# Mutational analysis of a minibinder against an Acidobacteriota R3H domain-containing protein

The binder covered a mostly helical surface of an R3H domain-containing protein from Acidobacteriota, where leucines, alanines and aromatic residues formed a nonpolar patch bordered by charged side chains. All structures and outcomes described here were predicted by computation, and none was tested in the laboratory.

Target sequence: MRKASLSLDQVPEAVGRWCSHLGLQVTTATVPSGDEELFPNRIVIDGPDAHWLAANKGMALDALQFLVHEAQGEREEHRQAYLDVQSFRLFRMKEIVAMAQFAAEKARSLGSYTFASLSPRERRWVHLVLAREPGFTTESEGTGTFKALKVSRV

Starting binder, 83 residues: MSSKALERLLERFDRLADDKIEEFIDEILSQSGGDESSRERLRKALQNLQALIRELIEQSFKNGRRTTAEEWYRAWLKIAEDI

In silico complex, binder last:
Amino acid sequence: MRKASLSLDQVPEAVGRWCSHLGLQVTTATVPSGDEELFPNRIVIDGPDAHWLAANKGMALDALQFLVHEAQGEREEHRQAYLDVQSFRLFRMKEIVAMAQFAAEKARSLGSYTFASLSPRERRWVHLVLAREPGFTTESEGTGTFKALKVSRV
Amino acid sequence: MSSKALERLLERFDRLADDKIEEFIDEILSQSGGDESSRERLRKALQNLQALIRELIEQSFKNGRRTTAEEWYRAWLKIAEDI
């Protein structure tokens, strides 16, 4: 029997329920990231067992993120919730923002700067940060999930 | 030195989920109607749930929890019903 799609406000309770089925004692809450363009509708998973989701560079958290989006439906505009555990993704976002600002400075002075290996989410974050001012292009290079990202002065 | 007990736990869980996944998709699609795109989307979602649980099995085992493969499989089923 087909389930109704999860609305954004239902996501914290659904994630909490799924974690409970998995034997994880957690709490969930919406806690804004402070940069809604990069990290909209941030939902934090916390509690004594939340750290298991951050293990192995957040692979379990990424899988859970995928499941939340699938439960929200097929349309991308309905896939609005983004998960975090103990600020793991928030801190990474702040690192990437700082690195993107550094890359912009290097591209201005040297013509380009290349990140050796970034995830798709990280490449999107760099792109969005650099798009906040004119004069840069970005290009992914390589194959697979983790790719190099070249930042060039126009 | 990998633990053979962990390997057997993962293999048993994988077998339980793998044996059920196509039957589960068939049941959903027979009730709602669906095409190859719907089947592929459901399979990917259920396989991602399986991957989530494999990661938790590894972490739980390393920290001394002895949850059985059948218990993990029941969690897989309960969550799959919400998806």

Binder helix 2 laid L49, L52, I53 and L56 across target L22, L24, A60, L64 and L67. From helix 3, I79 rested on target W18, H21 and L22, while D82 formed a salt bridge with target R17. Each variant was made from, and compared with, the best design so far, termed the incumbent. All mutations were in the binder.

## 1. R41->S/N63->T

This pair was predicted to be deleterious. Binder R41, on helix 2, had formed salt bridges with target E70 and E74, whereas serine only grazed E70. At the far end of the helix, T63 lay against target W52 as asparagine had, and binder S60 joined it. The lost charge pairing was the likelier cause, although neither mutation was examined alone.

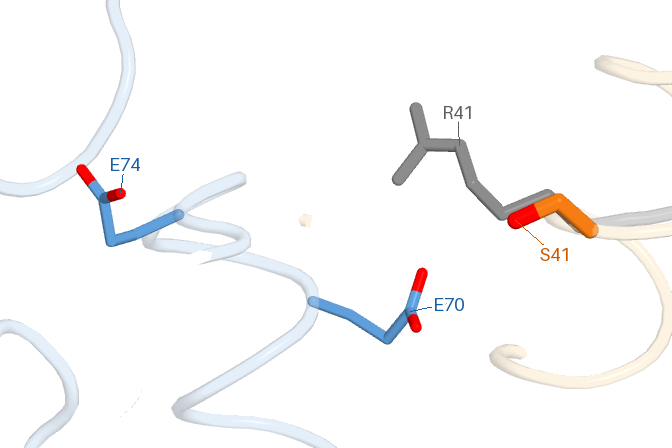
R41->S near target E70 and E74, with the old side chain in gray, the new one in orange and target residues in blue. Only one of the repeated predictions is pictured each time, with dashes for its possible hydrogen bonds; a bond that most other predictions lack is treated as absent in the text.

## 2. E55->Y/R65->M

The predicted effect was neutral, and the starting design remained the incumbent. On helix 2, tyrosine exchanged the hydrogen bond from E55 to target N56 for one to the backbone of target W52, still touching target A60. In the following loop, methionine gave up the salt bridge from R65 to target D49. Contacts with target A55 and L64 also lapsed, so gains and losses may have cancelled.

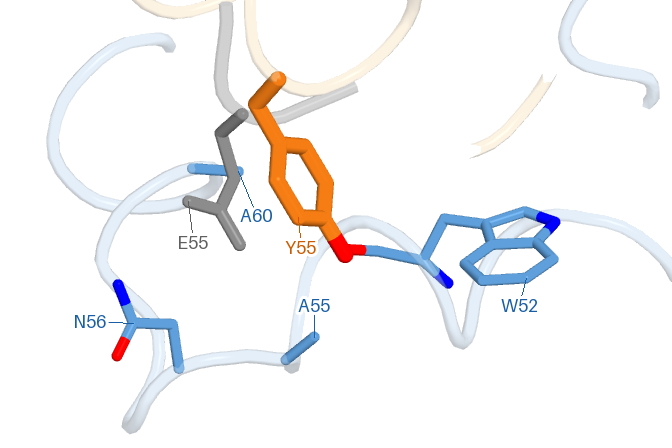
E55->Y with target W52, A55, N56 and A60.

## 3. E55->Y/N63->E

This combination was predicted to be beneficial and became the incumbent. Binder Y55 again bonded to the backbone of target W52, now lying against both M59 and A60. Binder E63 kept the contact with W52 and added a hydrogen bond to it, although contacts with target E74 and L64 were lost elsewhere. Comparison with variant 2 suggested that gaining E63, keeping R65 or both made the difference.

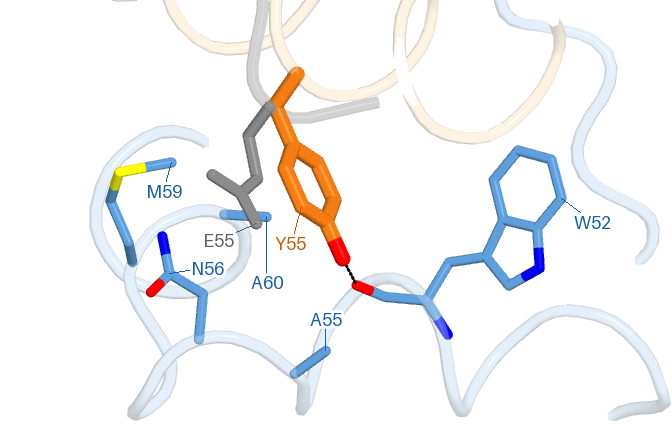
E55->Y with target W52, A55, N56, M59 and A60.

## 4. R65->Q/E81->Q

Together, the glutamines were predicted to be tolerated, but brought no advantage and were not kept. Binder R65 had leaned on target W52 in the incumbent, and E81, on helix 3, had only brushed target K3. Neither replacement made a lasting contact, which suggested that these peripheral interactions contributed little.

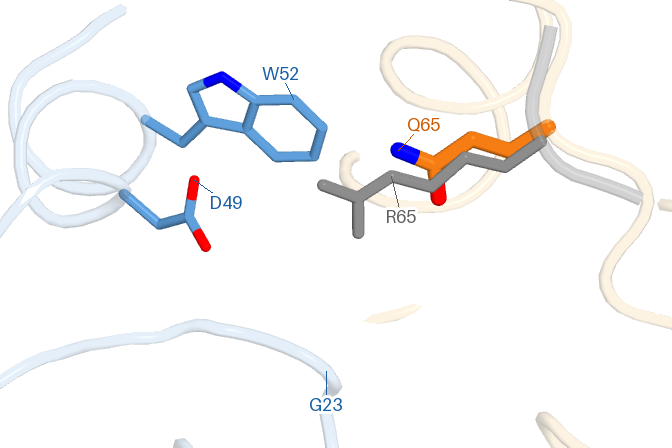
R65->Q near target G23, D49 and W52.

## 5. Y55->V/L56->F

The variant was predicted to be damaging. Valine, short and unable to form side-chain hydrogen bonds, lost the tyrosine's link to target W52 and its contact with M59, scarcely reaching N56 and A60. Binder F56 retained the leucine's contacts with target L22 and L24 and added W52 and L53. Either this broader contact failed to compensate for the tyrosine, or the larger ring was itself a poor fit.

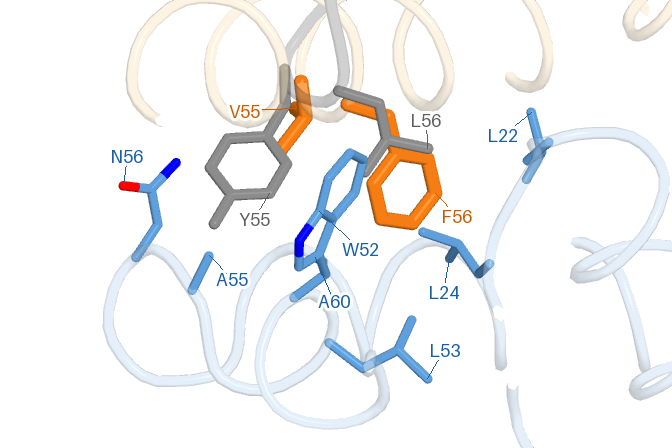
Y55->V/L56->F among target L22, L24, W52, L53, N56 and A60.

## 6. K44->Y/L56->D

These mutations were predicted to be strongly deleterious. Binder K44 had rested on target F66, and L56 on target L22 and L24, but the variant could not be placed reliably on the target. Burying aspartate among leucines would strip water from a charge without supplying a partner. That was a plausible cause, though a contribution from Y44 could not be excluded.

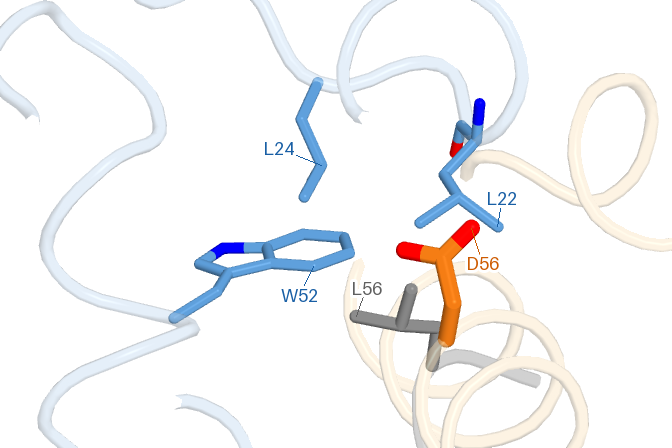
L56->D, superimposed on the incumbent's pose, with target L22, L24 and W52.

## 7. Q31->A/D82->N

A severely damaging effect was predicted. Binder D82 had formed salt bridges with target K3 and R17 and a hydrogen bond with W18. Asparagine, similar in size but uncharged, still touched W18 yet lost these polar interactions. On helix 1, A31 traded a hydrogen bond to the backbone of target M1 for simple packing. The missing carboxylate probably mattered more.

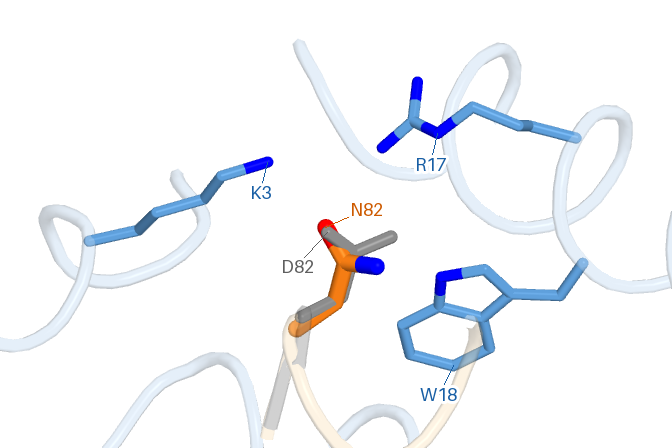
D82->N beside target K3, R17 and W18.

## 8. E63->K/K78->A

This variant was predicted to be highly deleterious. Binder K63 stayed against target W52 but lacked the glutamate's hydrogen bond, consistent with lysine being unable to accept one from a tryptophan ring. On helix 3, A78 still touched target H21, as lysine had. These modest contact changes did not fully explain so large a penalty.

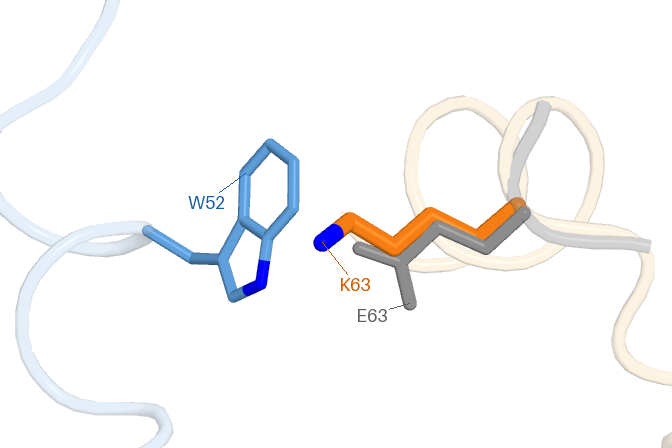
E63->K beside target W52.

## 9. Q31->N/K78->T

The pair was predicted to be damaging. Asparagine, one methylene shorter than glutamine, lost the hydrogen bond to the backbone of target M1. Binder T78 preserved contact with target H21, and binder N48 gained one with target A63. Shortening either side chain could have been responsible, since both positions had also been shortened in earlier unfavorable variants.

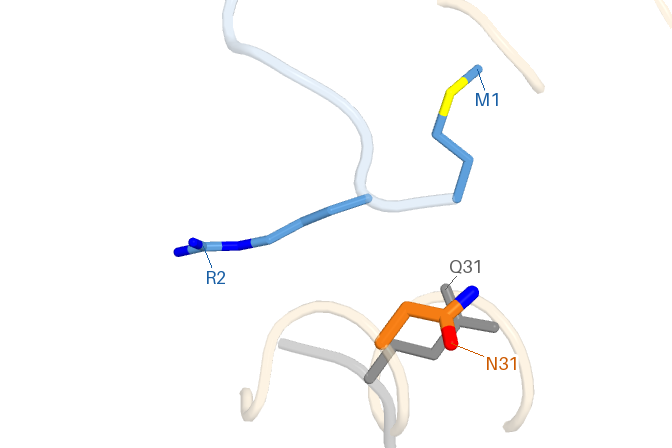
Q31->N near target M1 and R2.

## 10. A75->V/I79->N

These helix 3 mutations were predicted to be strongly damaging, and no dependable binding arrangement emerged. In the incumbent, A75 had touched target H21, and I79 had nestled among target W18, H21 and L22. A polar amide probably suited this largely nonpolar site poorly, while valine may have crowded the neighboring turn.

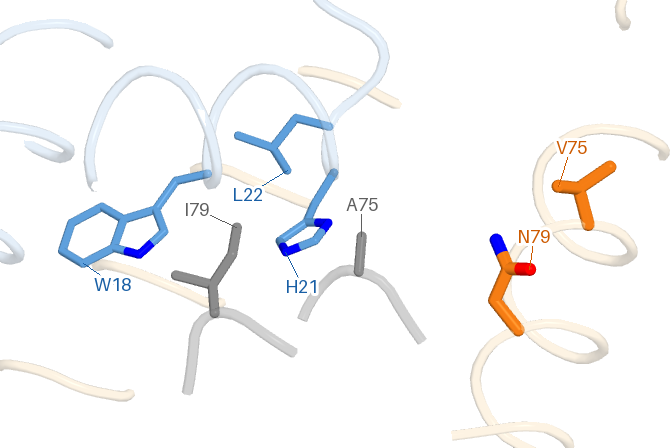
A75->V/I79->N, overlaid on the incumbent's pose, with target W18, H21 and L22.

## 11. R41->N/I79->Y

The prediction was again severely deleterious, with the binder's placement left uncertain. Binder R41 had only skimmed target E70 in this incumbent, making the loss of I79 against target W18, H21 and L22 the likelier cause. Tyrosine is bulkier than isoleucine and carries a hydroxyl. Together with variant 10, this suggested a site selective for both size and nonpolar character.

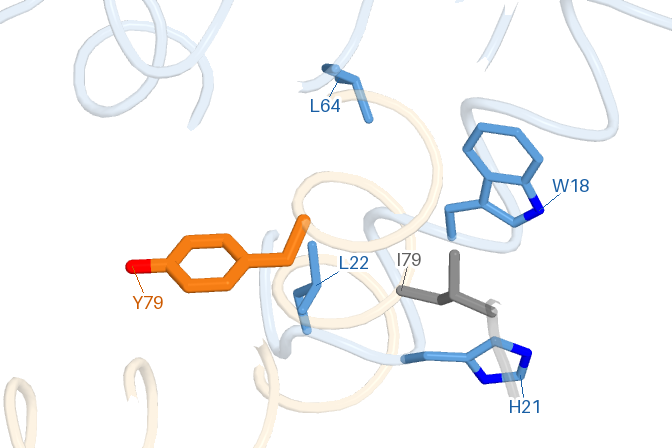
I79->Y, placed in the incumbent's pose, with target W18, H21, L22 and L64.

## 12. A45->I/T67->K

This variant was predicted to be advantageous, and both mutations were carried forward. On helix 2, I45 lay against target E70, whereas alanine had touched both F66 and E70. In the loop, K67 grazed target L22 and G23, where threonine had made no persistent contact.

Binder R41 regained its salt bridge with target E74 and bonded to the backbone of E70, while binder Y55 lost its hydrogen bond and A75 left target H21. Isoleucine may have helped position R41, but its contribution could not be separated from the lysine's.

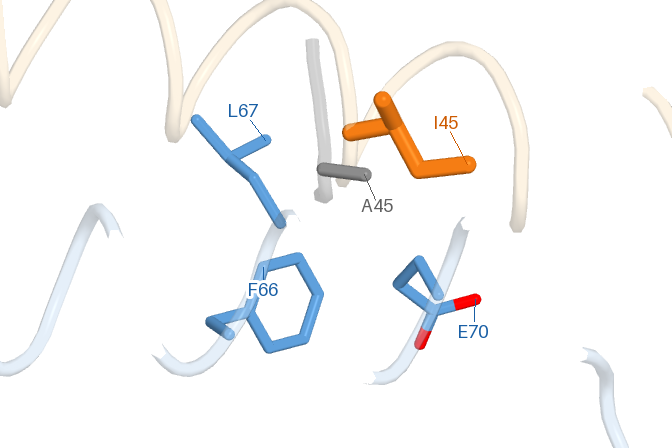
A45->I with target F66, L67 and E70.

## 13. L52->D/K67->F

The combination was predicted to be highly damaging and yielded no credible model of the complex. Binder L52 had sat against target A60 and L64 in the middle of the nonpolar patch, where a carboxylate would be costly to bury. Binder K67 had made only glancing contacts, so the aspartate seemed the more probable cause.

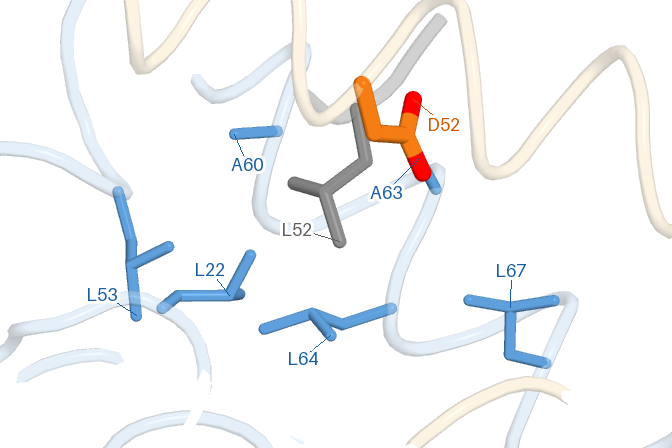
L52->D among target L22, L53, A60, A63, L64 and L67.

## 14. E81->G/I83->F

These C-terminal mutations were predicted to be neutral and were not retained. Binder F83 kept the isoleucine's contacts with target W18 and L67 and extended to E70 and A71. The backbone of binder G81 bonded to target K3, where glutamate had lacked a stable partner, but binder D82 no longer packed against W18. The wider contact thus brought no net predicted gain.

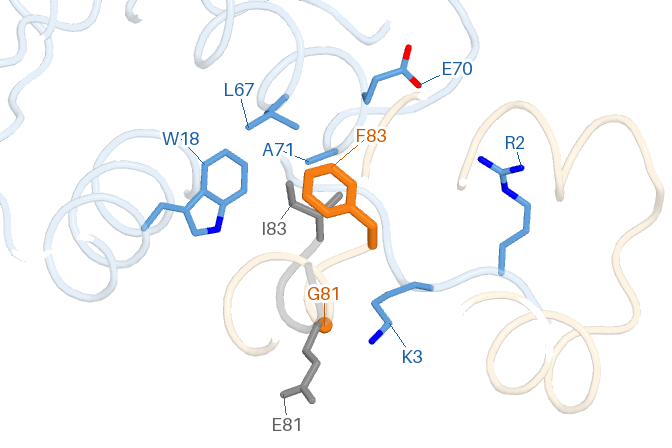
E81->G/I83->F with target K3, W18, L67, E70 and A71.

## 15. Q31->R/K44->A

A deleterious effect was predicted. Binder position 31 made only marginal contact with target M1, whether glutamine or arginine. Binder K44 had lain against target F66, which alanine hardly reached. The long aliphatic stem of lysine can cover an aromatic ring, and its removal offered the simplest explanation.

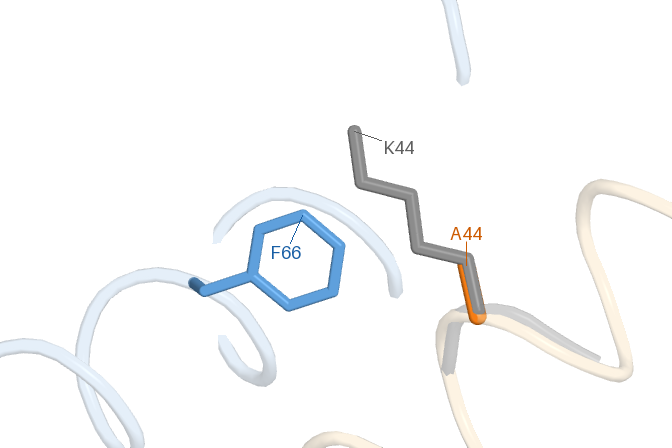
K44->A beside target F66.

## 16. L56->F/W72->F

This pair was predicted to be strongly deleterious. Binder F56 added target L24 and L53 to the leucine's contacts with L22 and W52, while F72, on helix 3, lost the tryptophan's light touch on W52.

Nearby, binder Y55 shifted from target N56 and M59 toward W52, binder S60 lost W52, and binder E63 approached the like-charged target D49. As in variant 5, phenylalanine touched more of the target in a poorer design. Its bulk may have disturbed its neighbors, though removing W72 could also have weakened the binder's own packing.

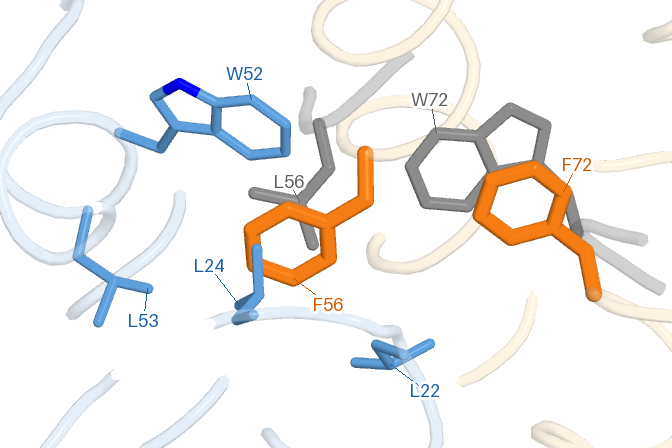
L56->F/W72->F with target L22, L24, W52 and L53.

## Final design and interface preferences

The best design was variant 12, which carried A45->I/E55->Y/N63->E/T67->K. Together these mutations were predicted to be highly advantageous relative to the start, and the interface was modelled with confidence.

Final sequence: MSSKALERLLERFDRLADDKIEEFIDEILSQSGGDESSRERLRKILQNLQALIRYLIEQSFKEGRRKTAEEWYRAWLKIAEDI

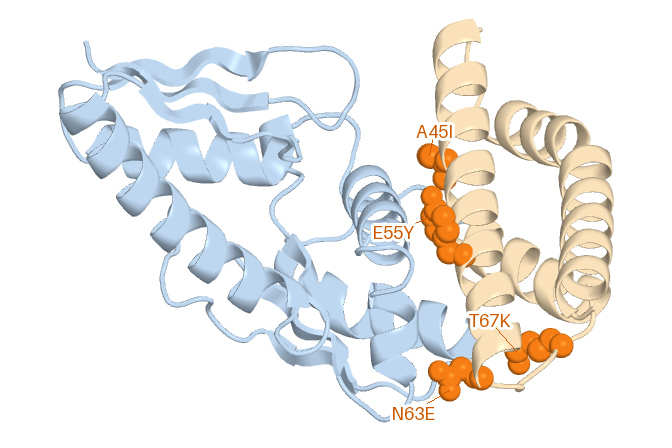
The final complex, with the target in pale blue, the binder in pale orange and side chains differing from the start as orange spheres.

Because mutations came in pairs, preferences at single positions remained inferences. The predictions favored an aliphatic core, with binder L52 on target A60 and L64, binder L56 on target L22 and W52, and binder I79 among target W18, H21 and L22.

Around this core, they favored an acid at binder position 82 facing target R17 and W18, arginine at 41 facing target E70 and E74, and a long side chain at 44 over target F66. Tyrosine at 55 against target M59 and A60 was favored together with glutamate at 63, which in the final design lay on target W52 and bonded to H51. Isoleucine at 45 was likewise favored together with lysine at 67. Binder positions 65, 81 and 83 appeared more permissive.

The predictions argued against charged or polar residues in the core, aromatic rings at 56 or 79, and removing or reversing the charges at 41, 63 and 82. Shortening residue 44 or 78 also accompanied poorer outcomes. Matching the target's shape and charge was favored over simply touching more of its surface.